# Designing a minibinder against a DUF3791 domain-containing protein

The target is a DUF3791 domain-containing protein from Bacteroidales.

Target sequence: MQRMTDEQLRMIFAASCIEAAARRKGISPTEMYRRMARIGMIEEYILPYYDLLHTQSREYITDTTLETLHNWEVAGKTMKGDKL

Starting binder: SKLLEEALDIVDERDMSAEELSEFFVKFVEGLIAKRDNPGKTIKAEDLLKEAKKIVAKGEGDEFKEIFVEADLSSEEKKQELKNFMEILALLLQ

In silico complex, binder last:
Amino acid sequence: MQRMTDEQLRMIFAASCIEAAARRKGISPTEMYRRMARIGMIEEYILPYYDLLHTQSREYITDTTLETLHNWEVAGKTMKGDKL
Amino acid sequence: SKLLEEALDIVDERDMSAEELSEFFVKFVEGLIAKRDNPGKTIKAEDLLKEAKKIVAKGEGDEFKEIFVEADLSSEEKKQELKNFMEILALLLQ
């Protein structure tokens, strides 16, 4: 029996990225979600790159996730991609 | 949401084997998707737990435990990670 759909796997992966980032930064899961959602990072980074990212180590994924969060926030990116 | 609140209470308050907890998590994800796709549908976390326990009692939940790759879902640290996942999934699937 197939136990998980592609949507379930992608959402579980996205949740794992957000949770790990929240733990590293010492903020709540809800606040980390809000930060990433505000800048469009879930839809424009985590989900589109699922196929490349989910095969990497947890440490690499967390490192690159936090680096992307920092870069996009510094750039002033919002969900509609009005950075730069 | 009411489903998330109920599910978090179950994780906190109920004694579950690692297999039961893993299967309950899967049912919770299924429940979030079902509620998103059918907003008027009532889904109670207790019903999801009952379904998960039936599956585990039949020995049918073993495959799903391997998908999570977590052998230590019963530890308090892993339980908290699961609850964090559930909170985030509720936000992602709203």

Every structure here is a computed model of target and binder, and every binding outcome is a prediction, not a measurement.

## Trial 1

Problem: Is the interaction with the target likely to be reinforced by Arg36Lys, in the binder's second helix?

Solution: No, it is likely left as is. The shorter lysine keeps the positive charge but loses arginine's salt bridge to target Glu7, which suggests that this bridge contributes little. The starting design remains the reference, our best design so far.

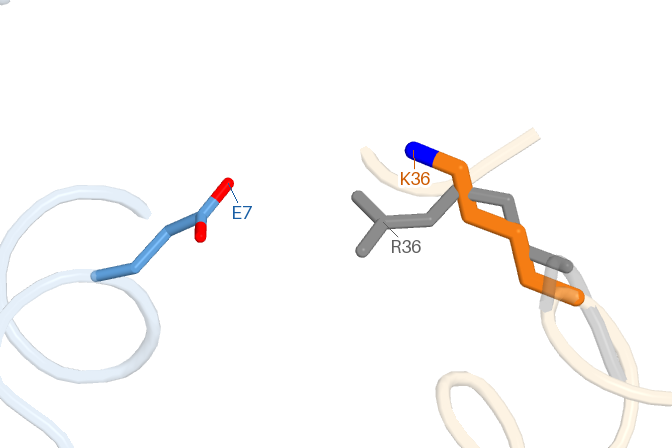
Arg36Lys, with the old side chain in gray, the new one in orange and target Glu7 in blue. Here and below, any dashes link polar atoms that lie close in one sampled model; the description keeps to bonds found in a majority of the models.

## Trial 2

Problem: Does Ile88Tyr, in the binder's fifth helix, hurt binding?

Solution: Yes, predicted binding suffers badly. Isoleucine nestles against target Ala15, Ile18, Glu19 and Pro29. With tyrosine the binder docks differently, and the new side chain meets target Tyr33 and Ile42 and hydrogen-bonds to Glu43. The ring probably fits the original site poorly, and we keep Ile88.

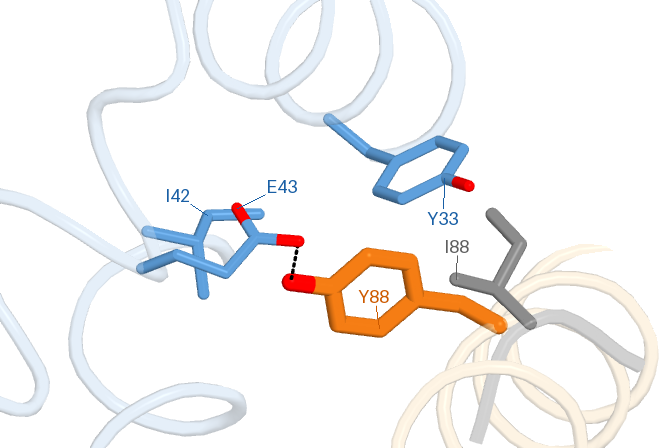
Ile88Tyr with target Tyr33, Ile42 and Glu43, the old binder superimposed on the new pose.

## Trial 3

Problem: Will the loop replacement Glu60Arg, together with Ile88Lys, let the binder engage the target more strongly?

Solution: No, it is predicted to engage far less strongly. The variant cannot be placed reliably on the target, so its contacts are unknown. Binder Glu60 has no stable partner to lose, making a charge at the largely nonpolar site of Ile88 the likelier cause, though neither replacement is tested alone. Both are dropped.

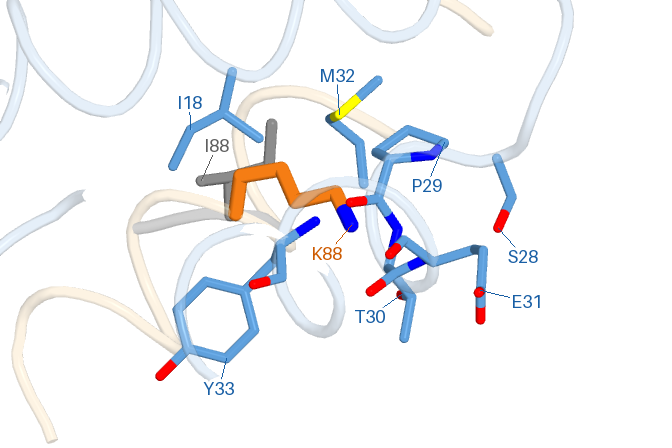
Ile88Lys overlaid on the reference pose, near target residues including Ile18, Pro29, Thr30 and Tyr33.

## Trial 4

Problem: How would you classify the effect of Ile88Met with Leu91Met on affinity: enhancing, neutral or detrimental?

Solution: Detrimental, in the prediction. Binder Met88 keeps target Ala15, Ile18 and Pro29 but trades Glu19 for Tyr33. A turn further along, Met91 adds target Thr30 to leucine's contact with Tyr33, while binder Leu92 loses target Met11. Flexible methionines may fit less snugly than branched side chains, but their effects cannot be separated. The reference stands.

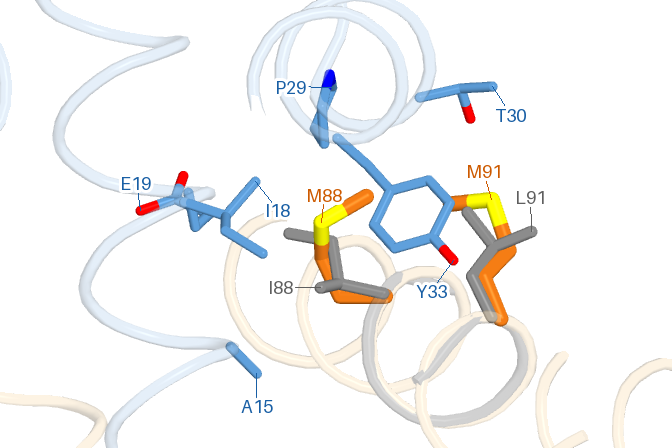
Ile88Met and Leu91Met among target Ala15, Ile18, Glu19, Pro29, Thr30 and Tyr33.

## Trial 5

Problem: Is the Val29Ser variant, altered in the second helix, worse at binding than the reference?

Solution: No, it is predicted to be better. Valine only rests against target Gln8, whereas serine hydrogen-bonds to it. A small hydroxyl-bearing side chain plausibly suits this polar neighbor, even though binder Leu89 loses contact with target Ala15. The Ser29 design becomes the reference.

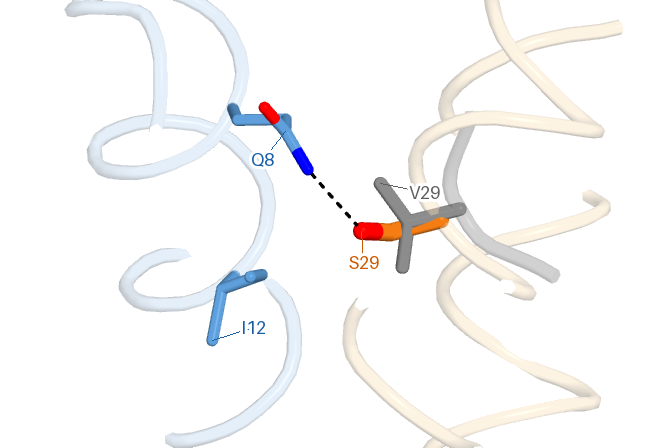
Val29Ser beside target Gln8 and Ile12.

## Trial 6

Problem: Is Val26Trp, one turn earlier in that helix, likely to reinforce the interaction?

Solution: No, it likely undermines it. Valine sits against target Met4, while tryptophan lies across Gln8, Leu9 and Ile12 instead. The broad ring apparently fails to make up for the compact fit at Met4, and Val26 stays.

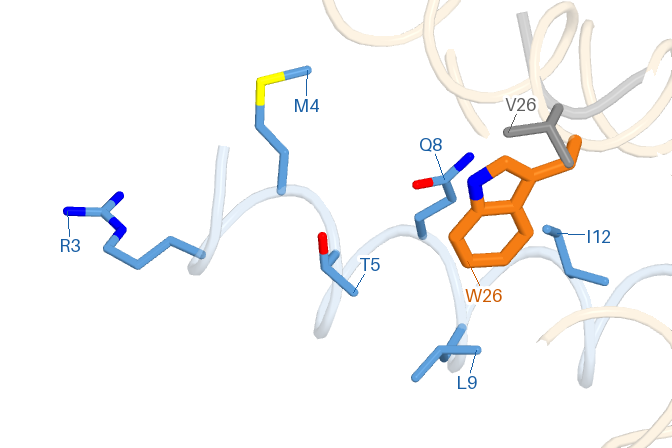
Val26Trp with target residues including Met4, Gln8, Leu9 and Ile12.

## Trial 7

Problem: With Ser29 now in the binder, does Arg36Lys hurt binding?

Solution: No, its predicted effect is essentially neutral. The salt bridge to target Glu7 disappears again, so it seems dispensable in both backgrounds. The reference keeps Arg36.

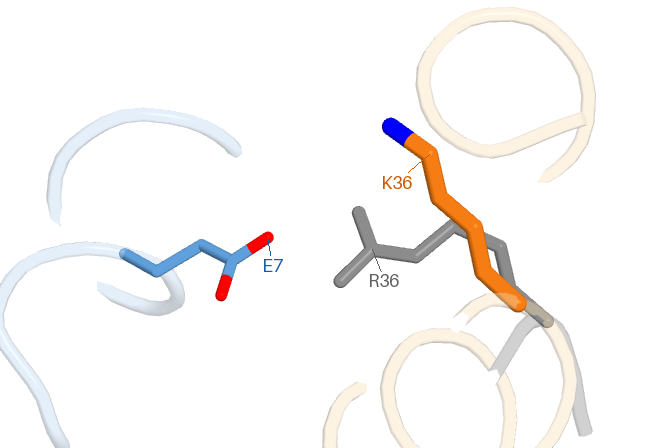
Arg36Lys near target Glu7.

## Trial 8

Problem: Will Glu60Lys let the binder engage the target more strongly?

Solution: No, about as strongly, by prediction. The loop glutamate only grazes target Arg3, and lysine finds no lasting partner. This tolerance of a charge reversal supports our suspicion of Ile88Lys in trial 3. We retain Glu60.

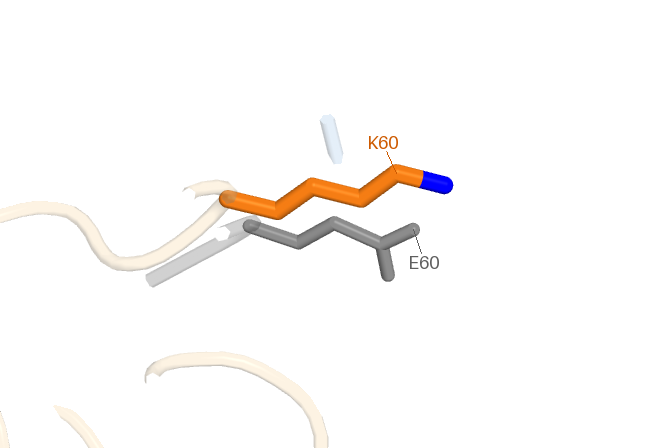
Glu60Lys, with no target residue close enough to be drawn.

## Trial 9

Problem: Is Ser29Thr with Glu30His enhancing, neutral or detrimental for affinity?

Solution: Detrimental, as modeled. Threonine leans on target Met4 and gives up serine's hydrogen bond to Gln8. Histidine touches target Arg3 and hydrogen-bonds to its backbone, where glutamate only skims Arg3 and Gln8. The lost bond may outweigh these gains, although either replacement could be responsible. Neither is kept.

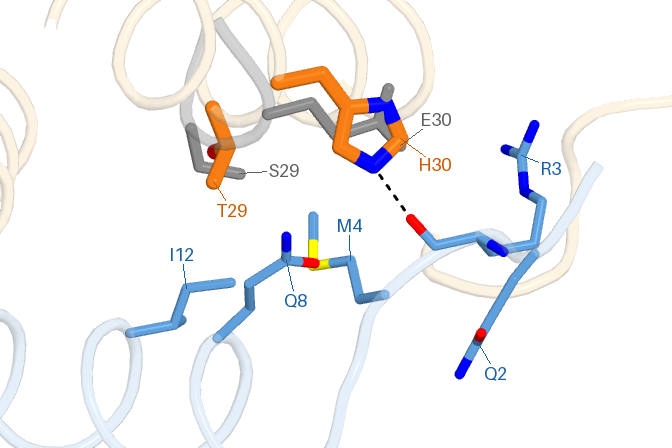
Ser29Thr and Glu30His with target Gln2, Arg3, Met4, Gln8 and Ile12.

## Trial 10

Problem: Is the Glu87Ala variant worse at binding than the reference?

Solution: No, they are predicted to be comparable. This fifth-helix glutamate only brushes target Pro29 and Thr30, and alanine makes no persistent contact, so there is probably little to lose. The reference is unchanged.

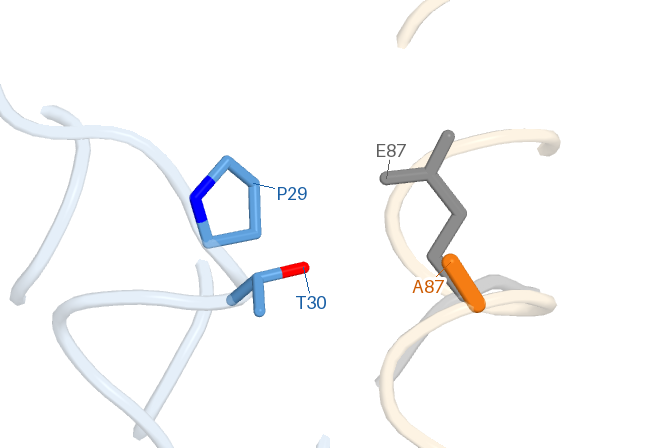
Glu87Ala near target Pro29 and Thr30.

## Trial 11

Problem: Is the interaction likely to be reinforced by Val69Leu, in the binder's fourth helix, combined with Ile88Tyr?

Solution: No, it is likely to be severely undermined. Leucine loses valine's contact with target Arg58. Tyrosine this time stays by target Ala15 and Pro29 and hydrogen-bonds to Glu19, but loses Ile18. Trial 2 suggests that tyrosine alone could account for the decline. We discard both.

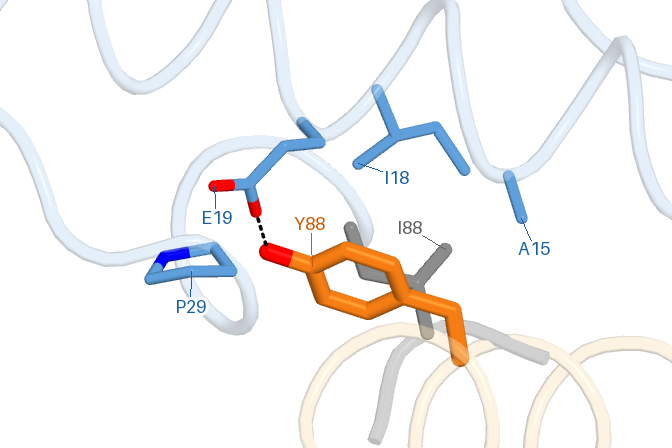
Ile88Tyr among target Ala15, Ile18, Glu19 and Pro29.

## Trial 12

Problem: Suppose the binder carries both Val26Glu and Ile88Met: does that hurt binding?

Solution: Yes, computed binding suffers. Glutamate keeps valine's contact with target Met4 and adds a salt bridge to Arg3 and a backbone hydrogen bond to Gln8. Methionine again exchanges target Glu19 for Tyr33. Met88 is shared with trial 4, which casts suspicion on it without isolating it. The reference holds.

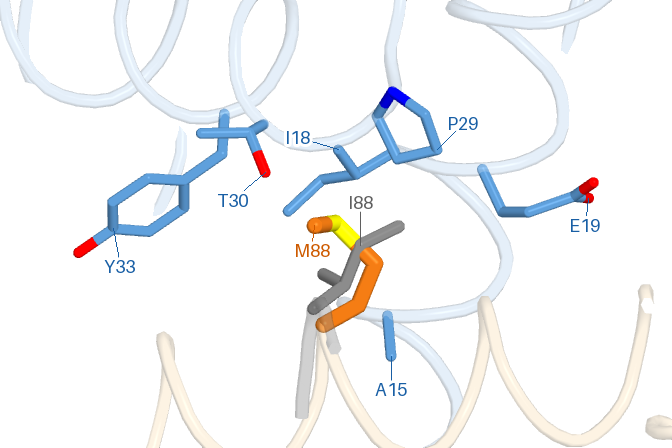
Ile88Met with target Ala15, Ile18, Glu19, Pro29, Thr30 and Tyr33.

## Trial 13

Problem: Will Asn84Asp, in the fifth helix, let the binder hold the target more strongly?

Solution: No, it is expected to hold about as strongly. Asparagine touches target Glu19 and Pro29. The similarly sized aspartate keeps Pro29 but puts a negative charge near Glu19, a repulsion that water may soften. Asn84 stays.

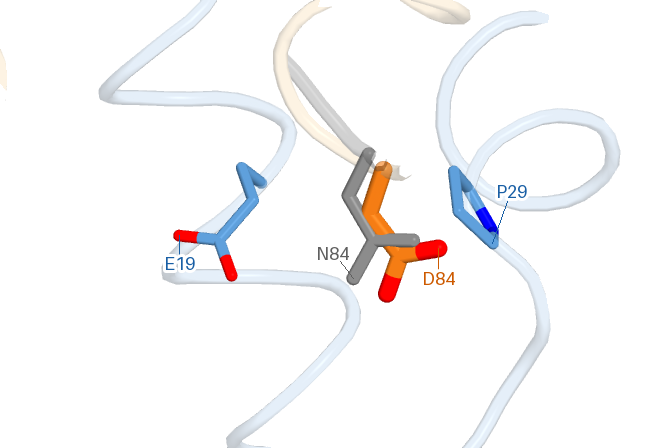
Asn84Asp beside target Glu19 and Pro29.

## Trial 14

Problem: How should we classify Glu81Asp with Leu92Tyr, both in the fifth helix: enhancing, neutral or detrimental?

Solution: Strongly detrimental to predicted affinity. Aspartate behaves like glutamate, pairing with target Arg23 while lying near the like-charged Glu19. Tyrosine keeps leucine's contacts with target Met11, Tyr33 and Ile42 but loses Ala14 and Ala15. A poor fit of the ring is the likelier explanation, though the pair cannot prove it. Neither goes forward.

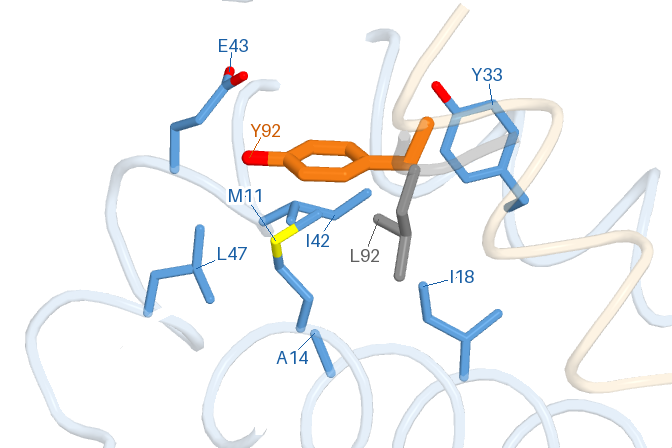
Leu92Tyr among target residues including Met11, Ala14, Tyr33 and Ile42.

## Trial 15

Problem: Is the variant with Phe25Leu and Glu81Gly worse at binding than the reference?

Solution: No, it is predicted to be better. In the second helix, leucine scarcely reaches target Ile12, on which phenylalanine rests. Glycine gives up the salt bridge to target Arg23 but also removes a negative charge beside Glu19.

Elsewhere, binder Ser29 now meets target Ile12, binder Val26 gains a backbone hydrogen bond to target Gln8, and binder Glu63 pairs with target Arg3. Less repulsion, closer seating of the second helix, or both may explain the gain. The two replacements enter the reference together.

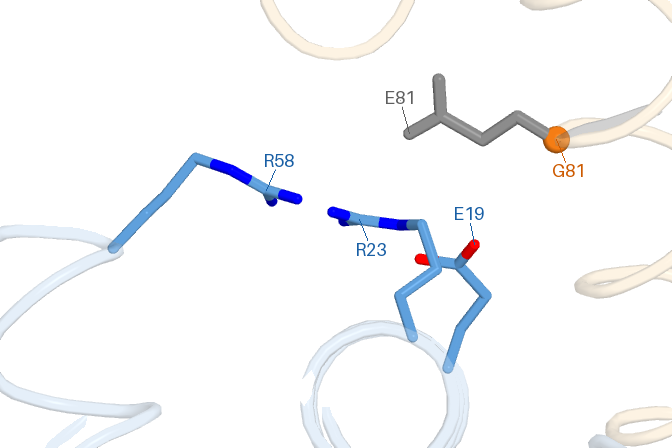
Glu81Gly with target Glu19, Arg23 and Arg58.

## Trial 16

Problem: Is Ile88Arg likely to reinforce the interaction?

Solution: No, it likely weakens it greatly. Arginine keeps target Ala15, forms a salt bridge with Glu19 and hydrogen-bonds to Thr30, yet abandons Ile18 and Pro29. Binder Glu70 also loses its bridge to target Arg58. New polar bonds seem a poor substitute for isoleucine's nonpolar fit, and Ile88 remains.

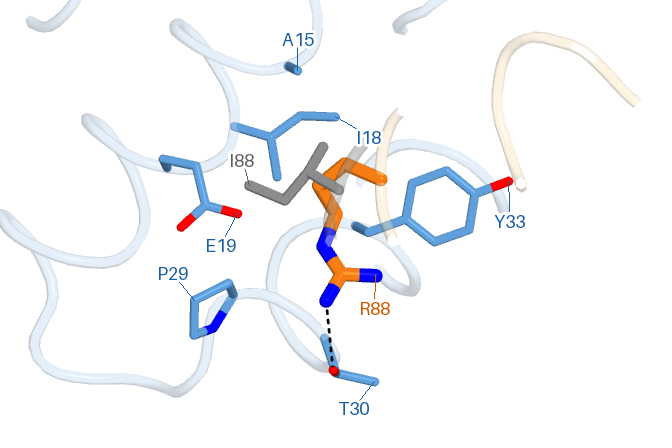
Ile88Arg among target Ala15, Ile18, Glu19, Pro29, Thr30 and Tyr33.

## Trial 17

Problem: Does combining Ile33Val, in the second helix, with Leu89Arg, in the fifth, hurt binding?

Solution: Yes, predicted binding suffers greatly. No trustworthy arrangement of the complex emerges, so we can reason only from the reference. There, binder Ile33 touches target Glu7 and Gln8, and binder Leu89 covers target Met11, Ile12 and Ala15. A charge on that hydrophobic patch is plausibly more disruptive than trimming isoleucine. Both replacements are set aside.

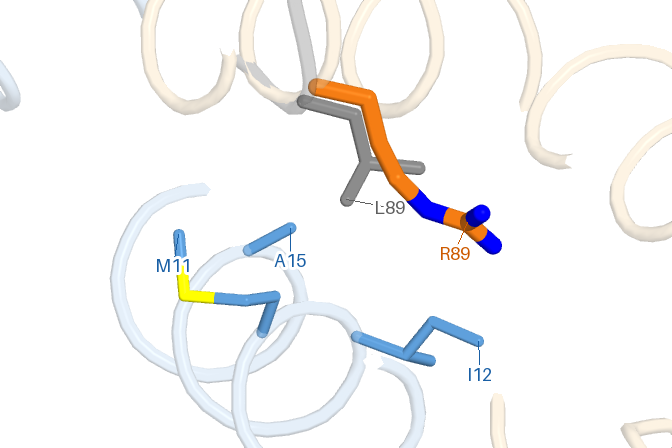
Leu89Arg with target Met11, Ile12 and Ala15.

## Trial 18

Problem: Will Leu25Glu with Leu91Phe let the binder engage more strongly?

Solution: No, less strongly, according to the prediction. Glutamate loses leucine's faint contact with target Ile12, and phenylalanine keeps target Tyr33 but loses Thr30. The hydrogen bond from binder Ser29 to target Gln8 also disappears, as does the bridge from binder Glu63 to target Arg3. Either replacement may be to blame, and neither is retained.

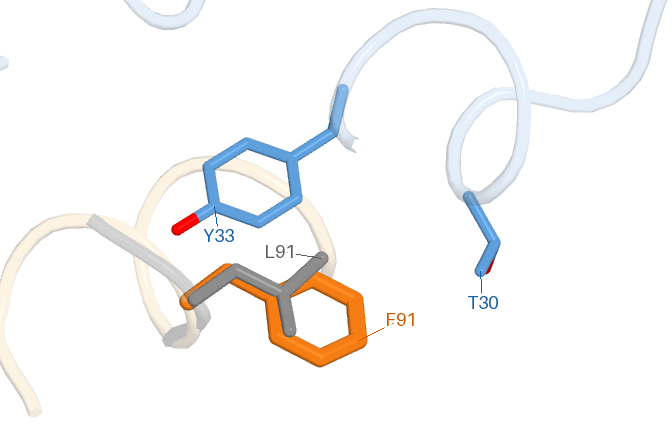
Leu91Phe beside target Thr30 and Tyr33.

## Trial 19

Problem: Is the Glu30Ala variant worse at binding than the reference?

Solution: No, their computed binding is comparable. Both side chains make only glancing contact with target Gln8, so this second-helix glutamate probably adds little. The reference stays as it is.

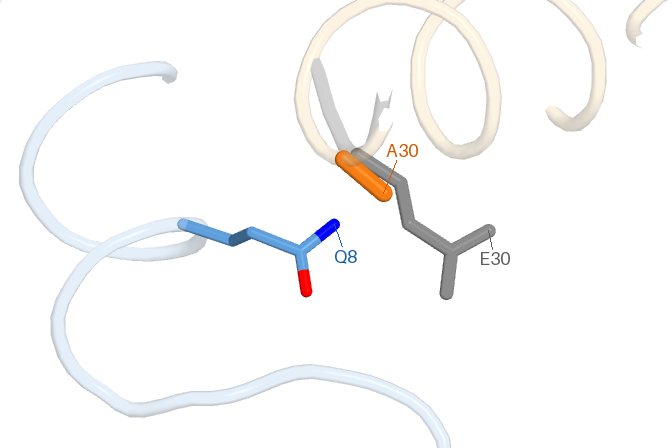
Glu30Ala near target Gln8.

## What this target wants from a binder

The best design in the series is that of trial 15, carrying Phe25Leu, Val29Ser and Glu81Gly, and it is predicted to bind far better than the start.

Final binder: SKLLEEALDIVDERDMSAEELSEFLVKFSEGLIAKRDNPGKTIKAEDLLKEAKKIVAKGEGDEFKEIFVEADLSSEEKKQGLKNFMEILALLLQ

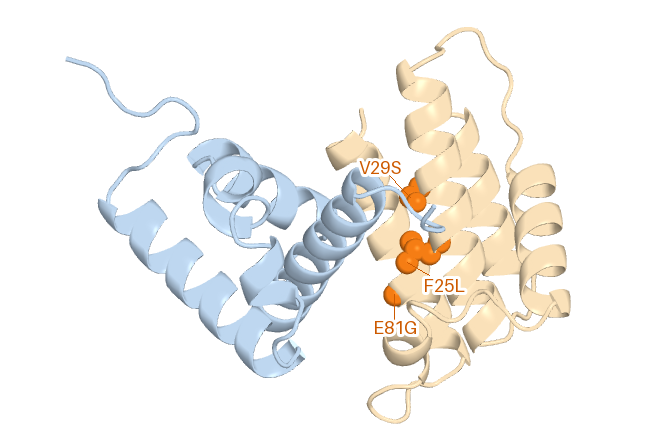
The whole final complex, with the target in pale blue, the binder in pale orange and the side chains that differ from the start as orange spheres.

The predictions favor branched, nonpolar side chains on the binder's fifth helix: Ile88 against target Ala15, Ile18 and Pro29; Leu89 against target Met11, Ile12 and Ala15; and Leu91 and Leu92 around target Tyr33. The evidence is firmest at position 88, where tyrosine or arginine alone is very costly. Arginine at 89, tyrosine at 92, methionine at 88 or 91 and phenylalanine at 91 also look worth avoiding, though they appear only in pairs.

On the binder's second helix, the predictions favor compact residues: valine over tryptophan at 26, beside target Met4, and serine at 29 to hydrogen-bond with target Gln8. They also favor Leu25 together with Gly81, which removes an acid near target Glu19.

Binder positions 30, 36, 60, 84 and 87 tolerate the single replacements tried, without benefit. Overall, the predictions favor preserving the close hydrophobic fit over adding salt bridges or hydrogen bonds at its expense.